User: How can a nanobody grip a surface that mixes greasy side chains with charged and polar ones? The target is a PIN domain-containing protein from Bacteroidota.

Target sequence: MKDREIKVIFDTNVWISFLIGKSLSKLKHLISNGVVKIVTTDQLLLEIKKVSQREKLKKYFPPDSVNDLIDLLESIAVKVEISPTHFVSRDPKDNFLLDLIDYAKADFLVTGDKDLLELNPFKTAQIVTPSTFASVLERY

Starting nanobody: QVQLVESGGGLVRTGGSLRLSCAASGSSNYIFIAKWYRQAPGLQREWIATIGSILFEKYASSVEGRFTGSRENEETVYLYLNNLEPEDTAVYYCEVFPISDDDDYWGQGTQVTVSS

Advisor: It has to cover the greasy parts while giving a partner to any polar group it shields from water. Every structure and binding effect here comes from computation, not experiment. Numbering runs sequentially along each chain, with no antibody scheme.

User: Taking the starting nanobody as the working design, does it attach better after F32D and I33T in CDR1?

Advisor: No, it is predicted to attach less well, and neither is kept. Binder F32 lies against target N13, V14, S17 and P130, and binder I33 against target I20. The variant has no reliable pose. Trading nonpolar cover for smaller, polar groups is a plausible cause, though the replacements can't be separated.

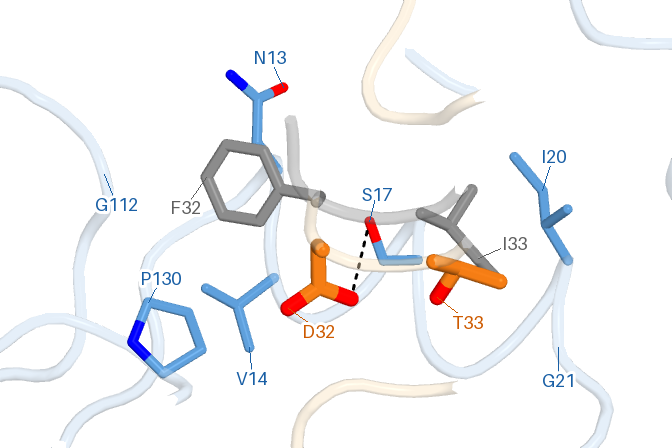
F32D and I33T near target V14, S17, I20 and P130, with old side chains gray, new ones orange and target residues blue. In every panel, a dashed line is a polar contact in that particular model; some don't hold up in repeat predictions, and the text doesn't count them.

User: Is I54F in CDR2 with S100W in CDR3 an upgrade?

Advisor: More of a predicted sidegrade, so the working design stays. Binder I54 touches target F18 and P130, and phenylalanine also reaches F10, F133, A134 and L137. However, W100 only grazes the target, giving up a backbone hydrogen bond to its K56, and binder Y30 loses its bonds to target S131. Gains and losses may cancel.

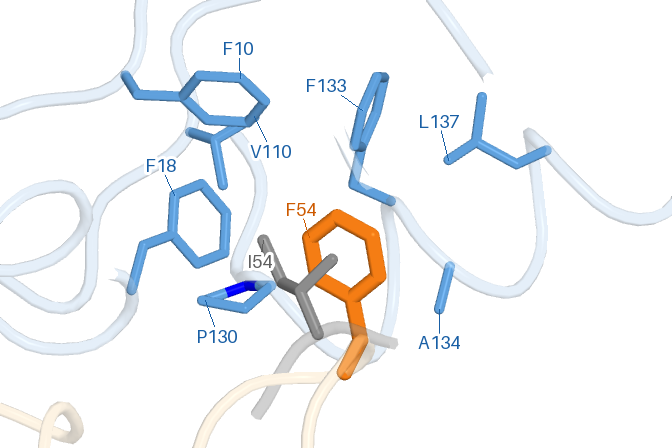
I54F among target F10, F18, P130, F133, A134 and L137.

User: Would swapping in the L55G variant, in CDR2, improve our hit?

Advisor: No, it's a lateral change in the predictions, and isn't adopted. Leucine rests on target K26, L30 and L137, with a backbone hydrogen bond to K26, whereas glycine just brushes A134. Binder F56 picks up target F18 and K26, perhaps compensating.

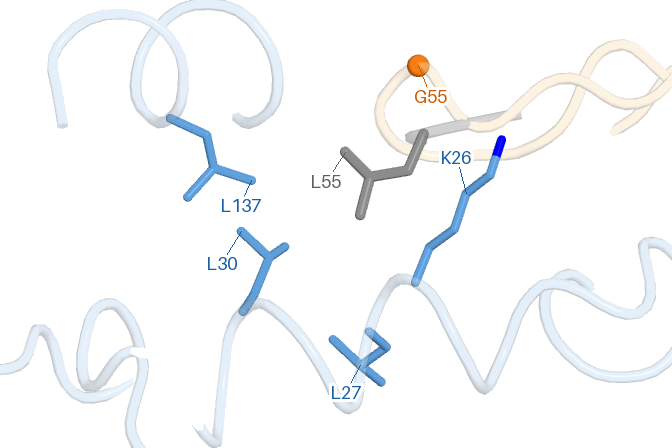
L55G beside target K26, L30 and L137.

User: What's the effect of F97D, I99L and S100A in CDR3?

Advisor: Negative, and strongly so in the model, so all are dropped. Binder F97 sits on target N13, I16, I20 and L57, I99 on Y60, and S100 bonds to K56 through its backbone. No trustworthy pose remains. A carboxylate on that mostly greasy patch is the natural suspect, but it isn't tested alone.

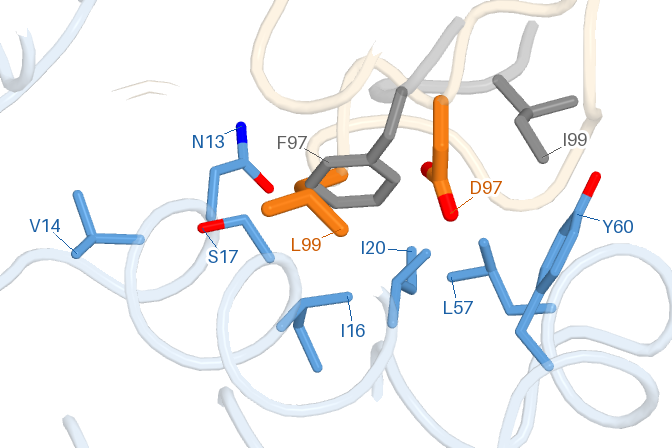
F97D and I99L near target I16, I20, L57 and Y60, with the variant laid onto the earlier design's pose.

User: What happens to binding in the F32Y variant?

Advisor: It is predicted to go up, and this becomes the working design. The ring still lies on target N13, V14 and P130, while tyrosine adds hydrogen bonds to target D11 and the backbone of G112. Its hydroxyl apparently satisfies polar groups that phenylalanine cannot.

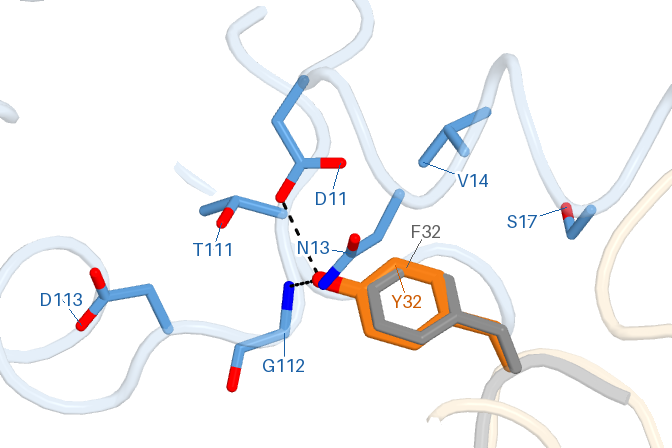
F32Y near target D11, N13, V14 and G112.

User: Does the binder attach better after S100G?

Advisor: No, it is predicted to attach far less well, so serine stays. In the working design this residue only skims target K56, yet the variant has no dependable pose. The contacts don't explain it, though glycine may loosen the loop.

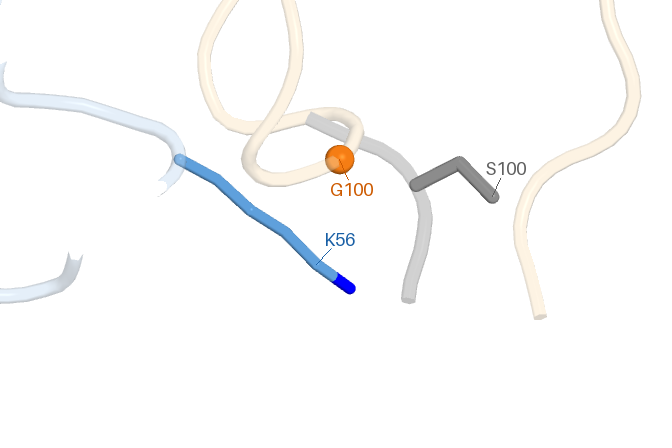
S100G near target K56, with the variant laid onto the earlier design's pose.

User: Are S28R, S53T and D103Y, one in each CDR, an upgrade?

Advisor: No, a predicted downgrade, and they are set aside. Binder positions 28 and 103 hardly touch the target before or after. T53 keeps serine's contact with target P130 and adds a hydrogen bond to S17, but binder Y32 loses its bond to target D11. That loss may matter more, whichever replacement causes it.

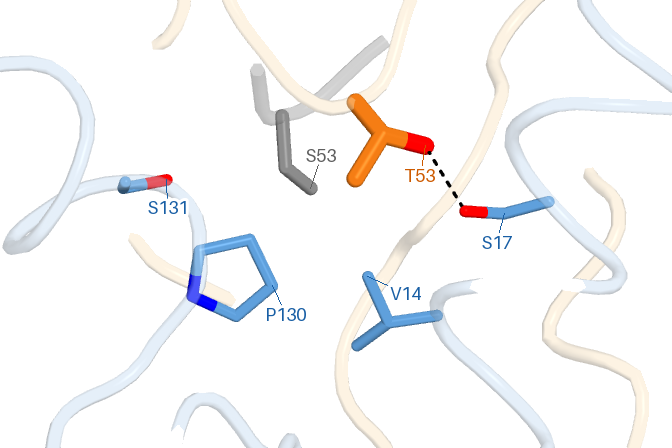
S53T near target V14, S17, P130 and S131.

User: Would moving to the F97L variant improve our hit?

Advisor: No, the model shows a setback, so phenylalanine stays. Leucine keeps target I20 and reaches Y60 but gives up N13, I16 and L57, and binder Y32 again loses target D11. Being greasy seems insufficient here without the ring's breadth.

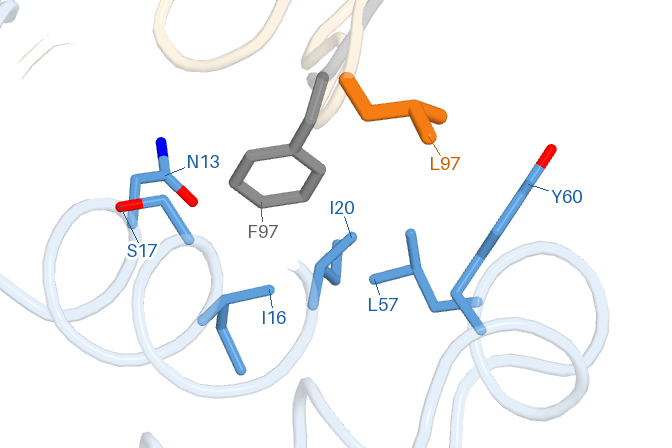
F97L beside target N13, I16, I20, L57 and Y60.

User: What's the effect of Y30Q and I33V in CDR1, together with I54V?

Advisor: Sharply negative, as computed, and none is kept. Binder Y30 covers target G112, T129 and P130 and hydrogen-bonds to S131. I33 covers target S17 and I20, and I54 covers F18 and P130. With all of them trimmed, no convincing pose emerges, perhaps because too much packing goes at once.

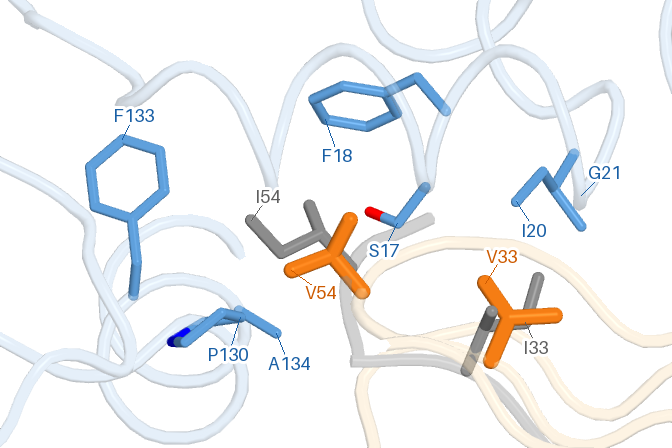
I33V and I54V near target S17, F18, I20 and P130.

User: What happens to binding with E95W, F97Y and S100G in CDR3?

Advisor: It likely goes up, and this is the new working design. Binder E95 forms a salt bridge with target K59 and a hydrogen bond to Y60. Tryptophan gives up the bridge, but still bonds to Y60 and also packs against I20. Y97 keeps the old ring's contacts and adds a hydrogen bond to target N13. G100 makes no lasting contact. The aromatics are the plausible source of the gain, and since S100G alone is predicted to be very harmful, its effect seems to depend on its neighbors.

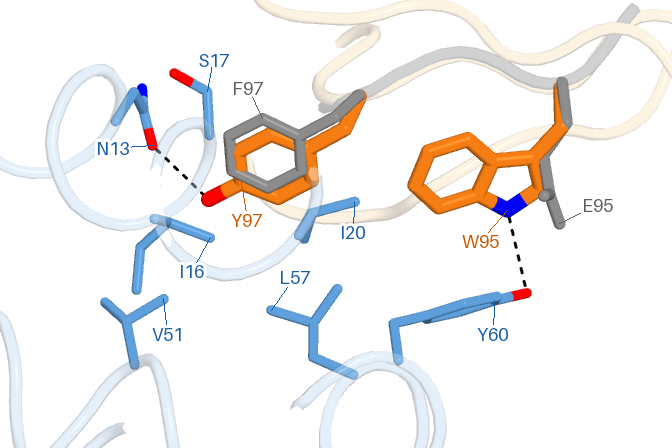
E95W and F97Y near target N13, I16, I20, L57 and Y60.

User: Does it attach better after E57T in CDR2 and D102E in CDR3?

Advisor: Yes, it is predicted to attach better, and both join the working design. Binder position 57 has no consistent target contact either way. At 102, the salt bridge moves from target R54 to K56, which the longer glutamate may reach more comfortably. Binder L55 also gains target F18 and K26. Neither replacement can be credited alone.

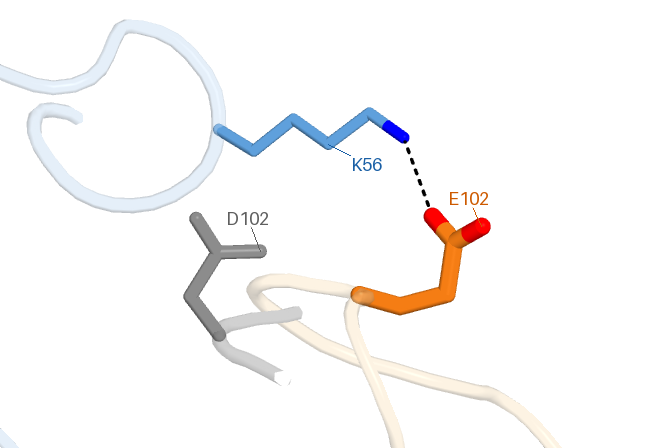
D102E near target K56, with the old binder laid onto the new pose.

User: Is the combination of Y30I, Y97V and D103E an upgrade?

Advisor: No, a large predicted downgrade, with no credible pose, so the working design stands. The replacements remove the rings that hydrogen-bond to target S131 and N13. They also lengthen binder D103, which now pairs with target R54 and lies against K56 and L57. Losing the tyrosines is the likelier cause, but that is an inference.

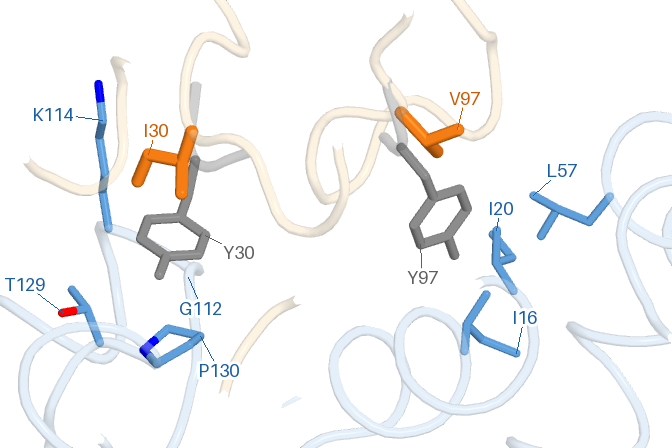
Y30I and Y97V near target I16, I20, L57, G112, T129 and P130.

User: Would taking the S28H variant improve our hit?

Advisor: No, it's a lateral change by prediction, and serine stays. S28 has no steady contact, while H28 forms a backbone-to-backbone hydrogen bond with target K114. Binder Y30 shifts toward K114, losing target P130 and the backbone of S131. CDR1 seems to exchange one set of contacts for another.

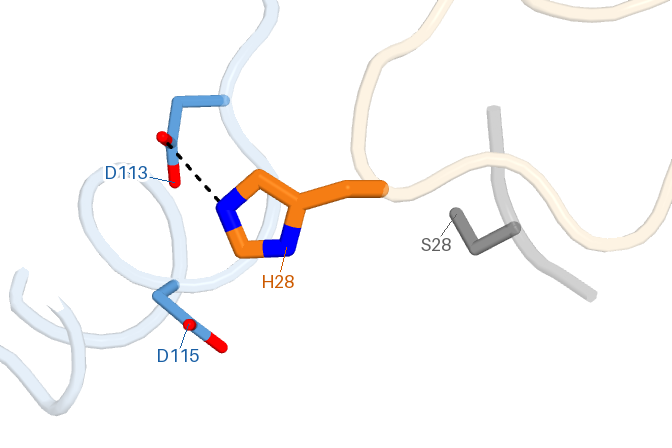
S28H near target D113 and D115, with the old binder laid onto the new pose.

User: And the effect of Y97F?

Advisor: Negative, by a wide predicted margin, so tyrosine stays. Phenylalanine keeps target I20 and L57 and touches Y60, but loses I16 and the hydrogen bond to N13. Binder W95 also loses its bond to target Y60. Only a hydroxyl is removed, suggesting that it helps seat the loop in this design.

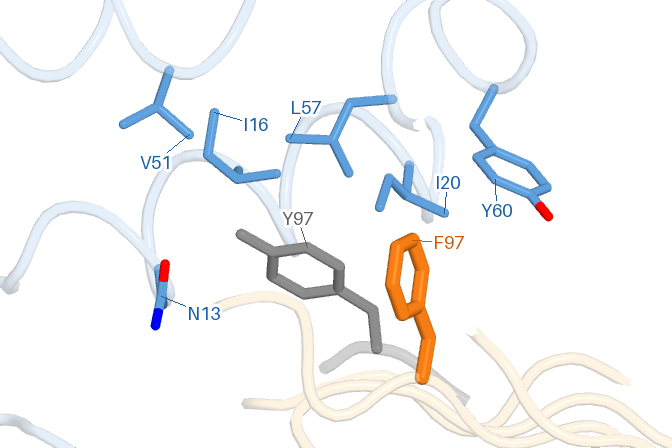
Y97F beside target N13, I16, I20, L57 and Y60.

User: What happens to binding with I54F and W95E?

Advisor: It likely goes down, and the pair is not kept. F54 adds target F133 and L137 to isoleucine's contacts. E95 regains the salt bridge to target K59 and still bonds to Y60, but leaves I20. Because the earlier variant with I54F comes out about level, losing tryptophan is the more probable cause, though neither is isolated.

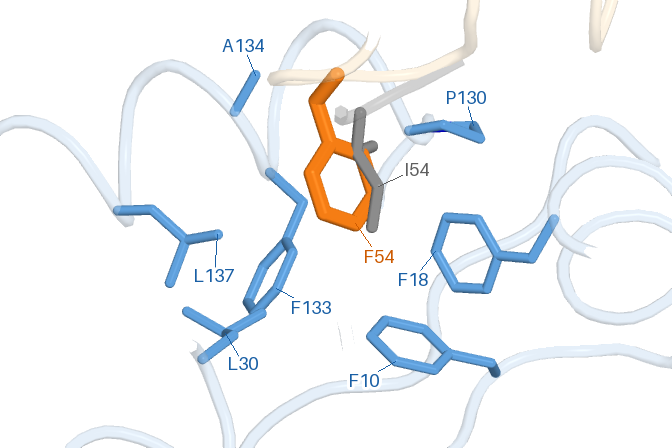
I54F among target F10, F18, P130, F133, A134 and L137.

User: Does the binder attach better after K58I in CDR2 and D104Y in CDR3?

Advisor: No, it is predicted to attach less well, and both are discarded. Binder K58 hydrogen-bonds to the backbone of target G21 and K22, which an isoleucine side chain cannot do. Y104 packs against target K56 and Y60, which aspartate only grazes. The extra packing may not repay the lost bonds.

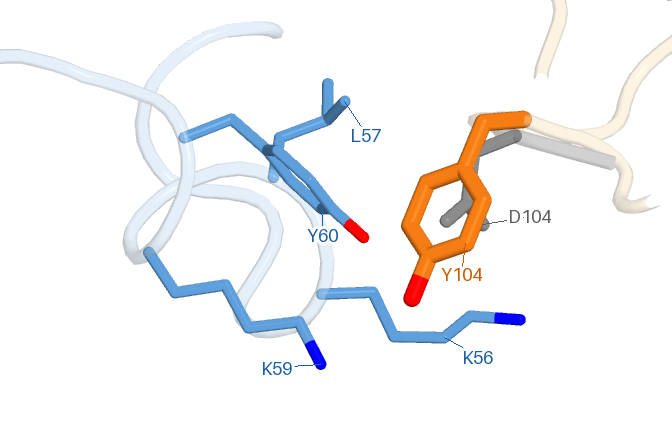
D104Y near target K56, L57, K59 and Y60.

User: Is S53K an upgrade?

Advisor: No, it's a steep downgrade in the model, so serine stays. Binder S53 hydrogen-bonds to target S17, and with lysine no reliable pose is found. A long, charged side chain probably doesn't fit where a small hydroxyl does.

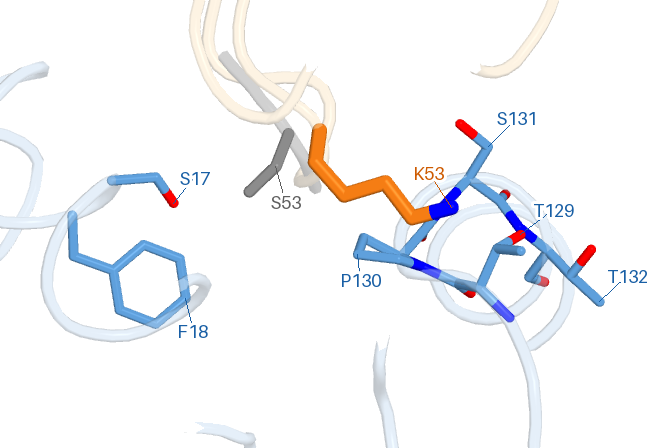
S53K near target S17, F18 and P130, with the variant laid onto the earlier design's pose.

User: Would swapping the working design for the Y32F variant improve our hit?

Advisor: No, it's a major predicted setback, and tyrosine stays. Without its hydroxyl, the side chain cannot bond to target D11 or the G112 backbone, and no dependable pose results. The starting nanobody does have a pose with F32, so the later design seems to lean more heavily on these bonds.

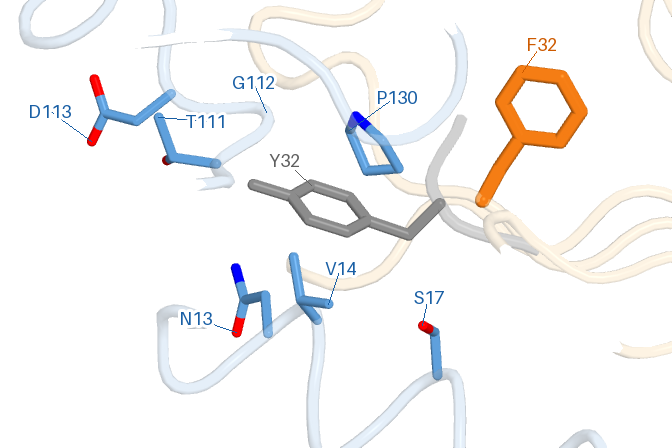
Y32F near target N13, V14, G112 and P130.

User: Which design is best overall?

Advisor: The one carrying F32Y, E57T, E95W, F97Y, S100G and D102E. It is predicted to bind far better than the start, with a confidently modelled interface.

Final sequence: QVQLVESGGGLVRTGGSLRLSCAASGSSNYIYIAKWYRQAPGLQREWIATIGSILFTKYASSVEGRFTGSRENEETVYLYLNNLEPEDTAVYYCWVYPIGDEDDYWGQGTQVTVSS

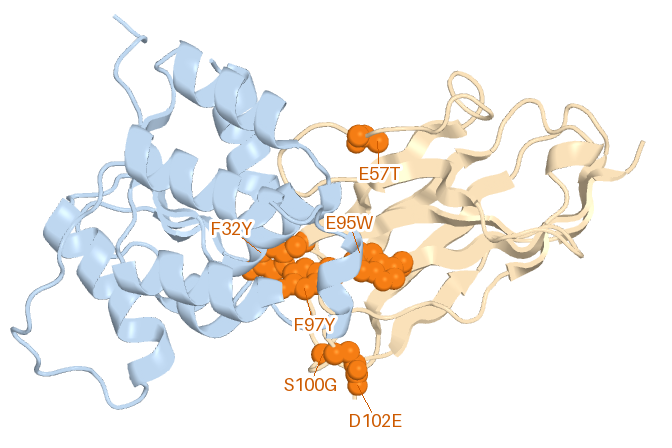
The whole final complex, with the target pale blue, the binder pale orange and the side chains that differ from the start as orange spheres.

User: So what does this target want from a binder?

Advisor: The predictions most clearly favor rings that both pack and hydrogen-bond. Binder Y32 covers target V14 and P130 while bonding to D11 and G112. Binder Y97 covers target I16, I20 and L57 while bonding to N13. Y30, at target S131, and W95, at target I20 and Y60, follow the same pattern, though their evidence comes from combined replacements.

Around these, the favored design has nonpolar side chains at binder 33 and 54, facing target I20 and F18, and a small polar one at 53. Binder K58 bonds to the target's backbone, and acids at 102 and 103 meet target K56 and R54. Binder positions 28 and 55 look more tolerant.

The predictions argue against removing the hydroxyl at 32 or 97, shrinking or charging those rings, or putting lysine at 53. Glycine at 100 is favored only in company with W95 and Y97, and extra contacts bring no evident gain when established hydrogen bonds are lost along the way.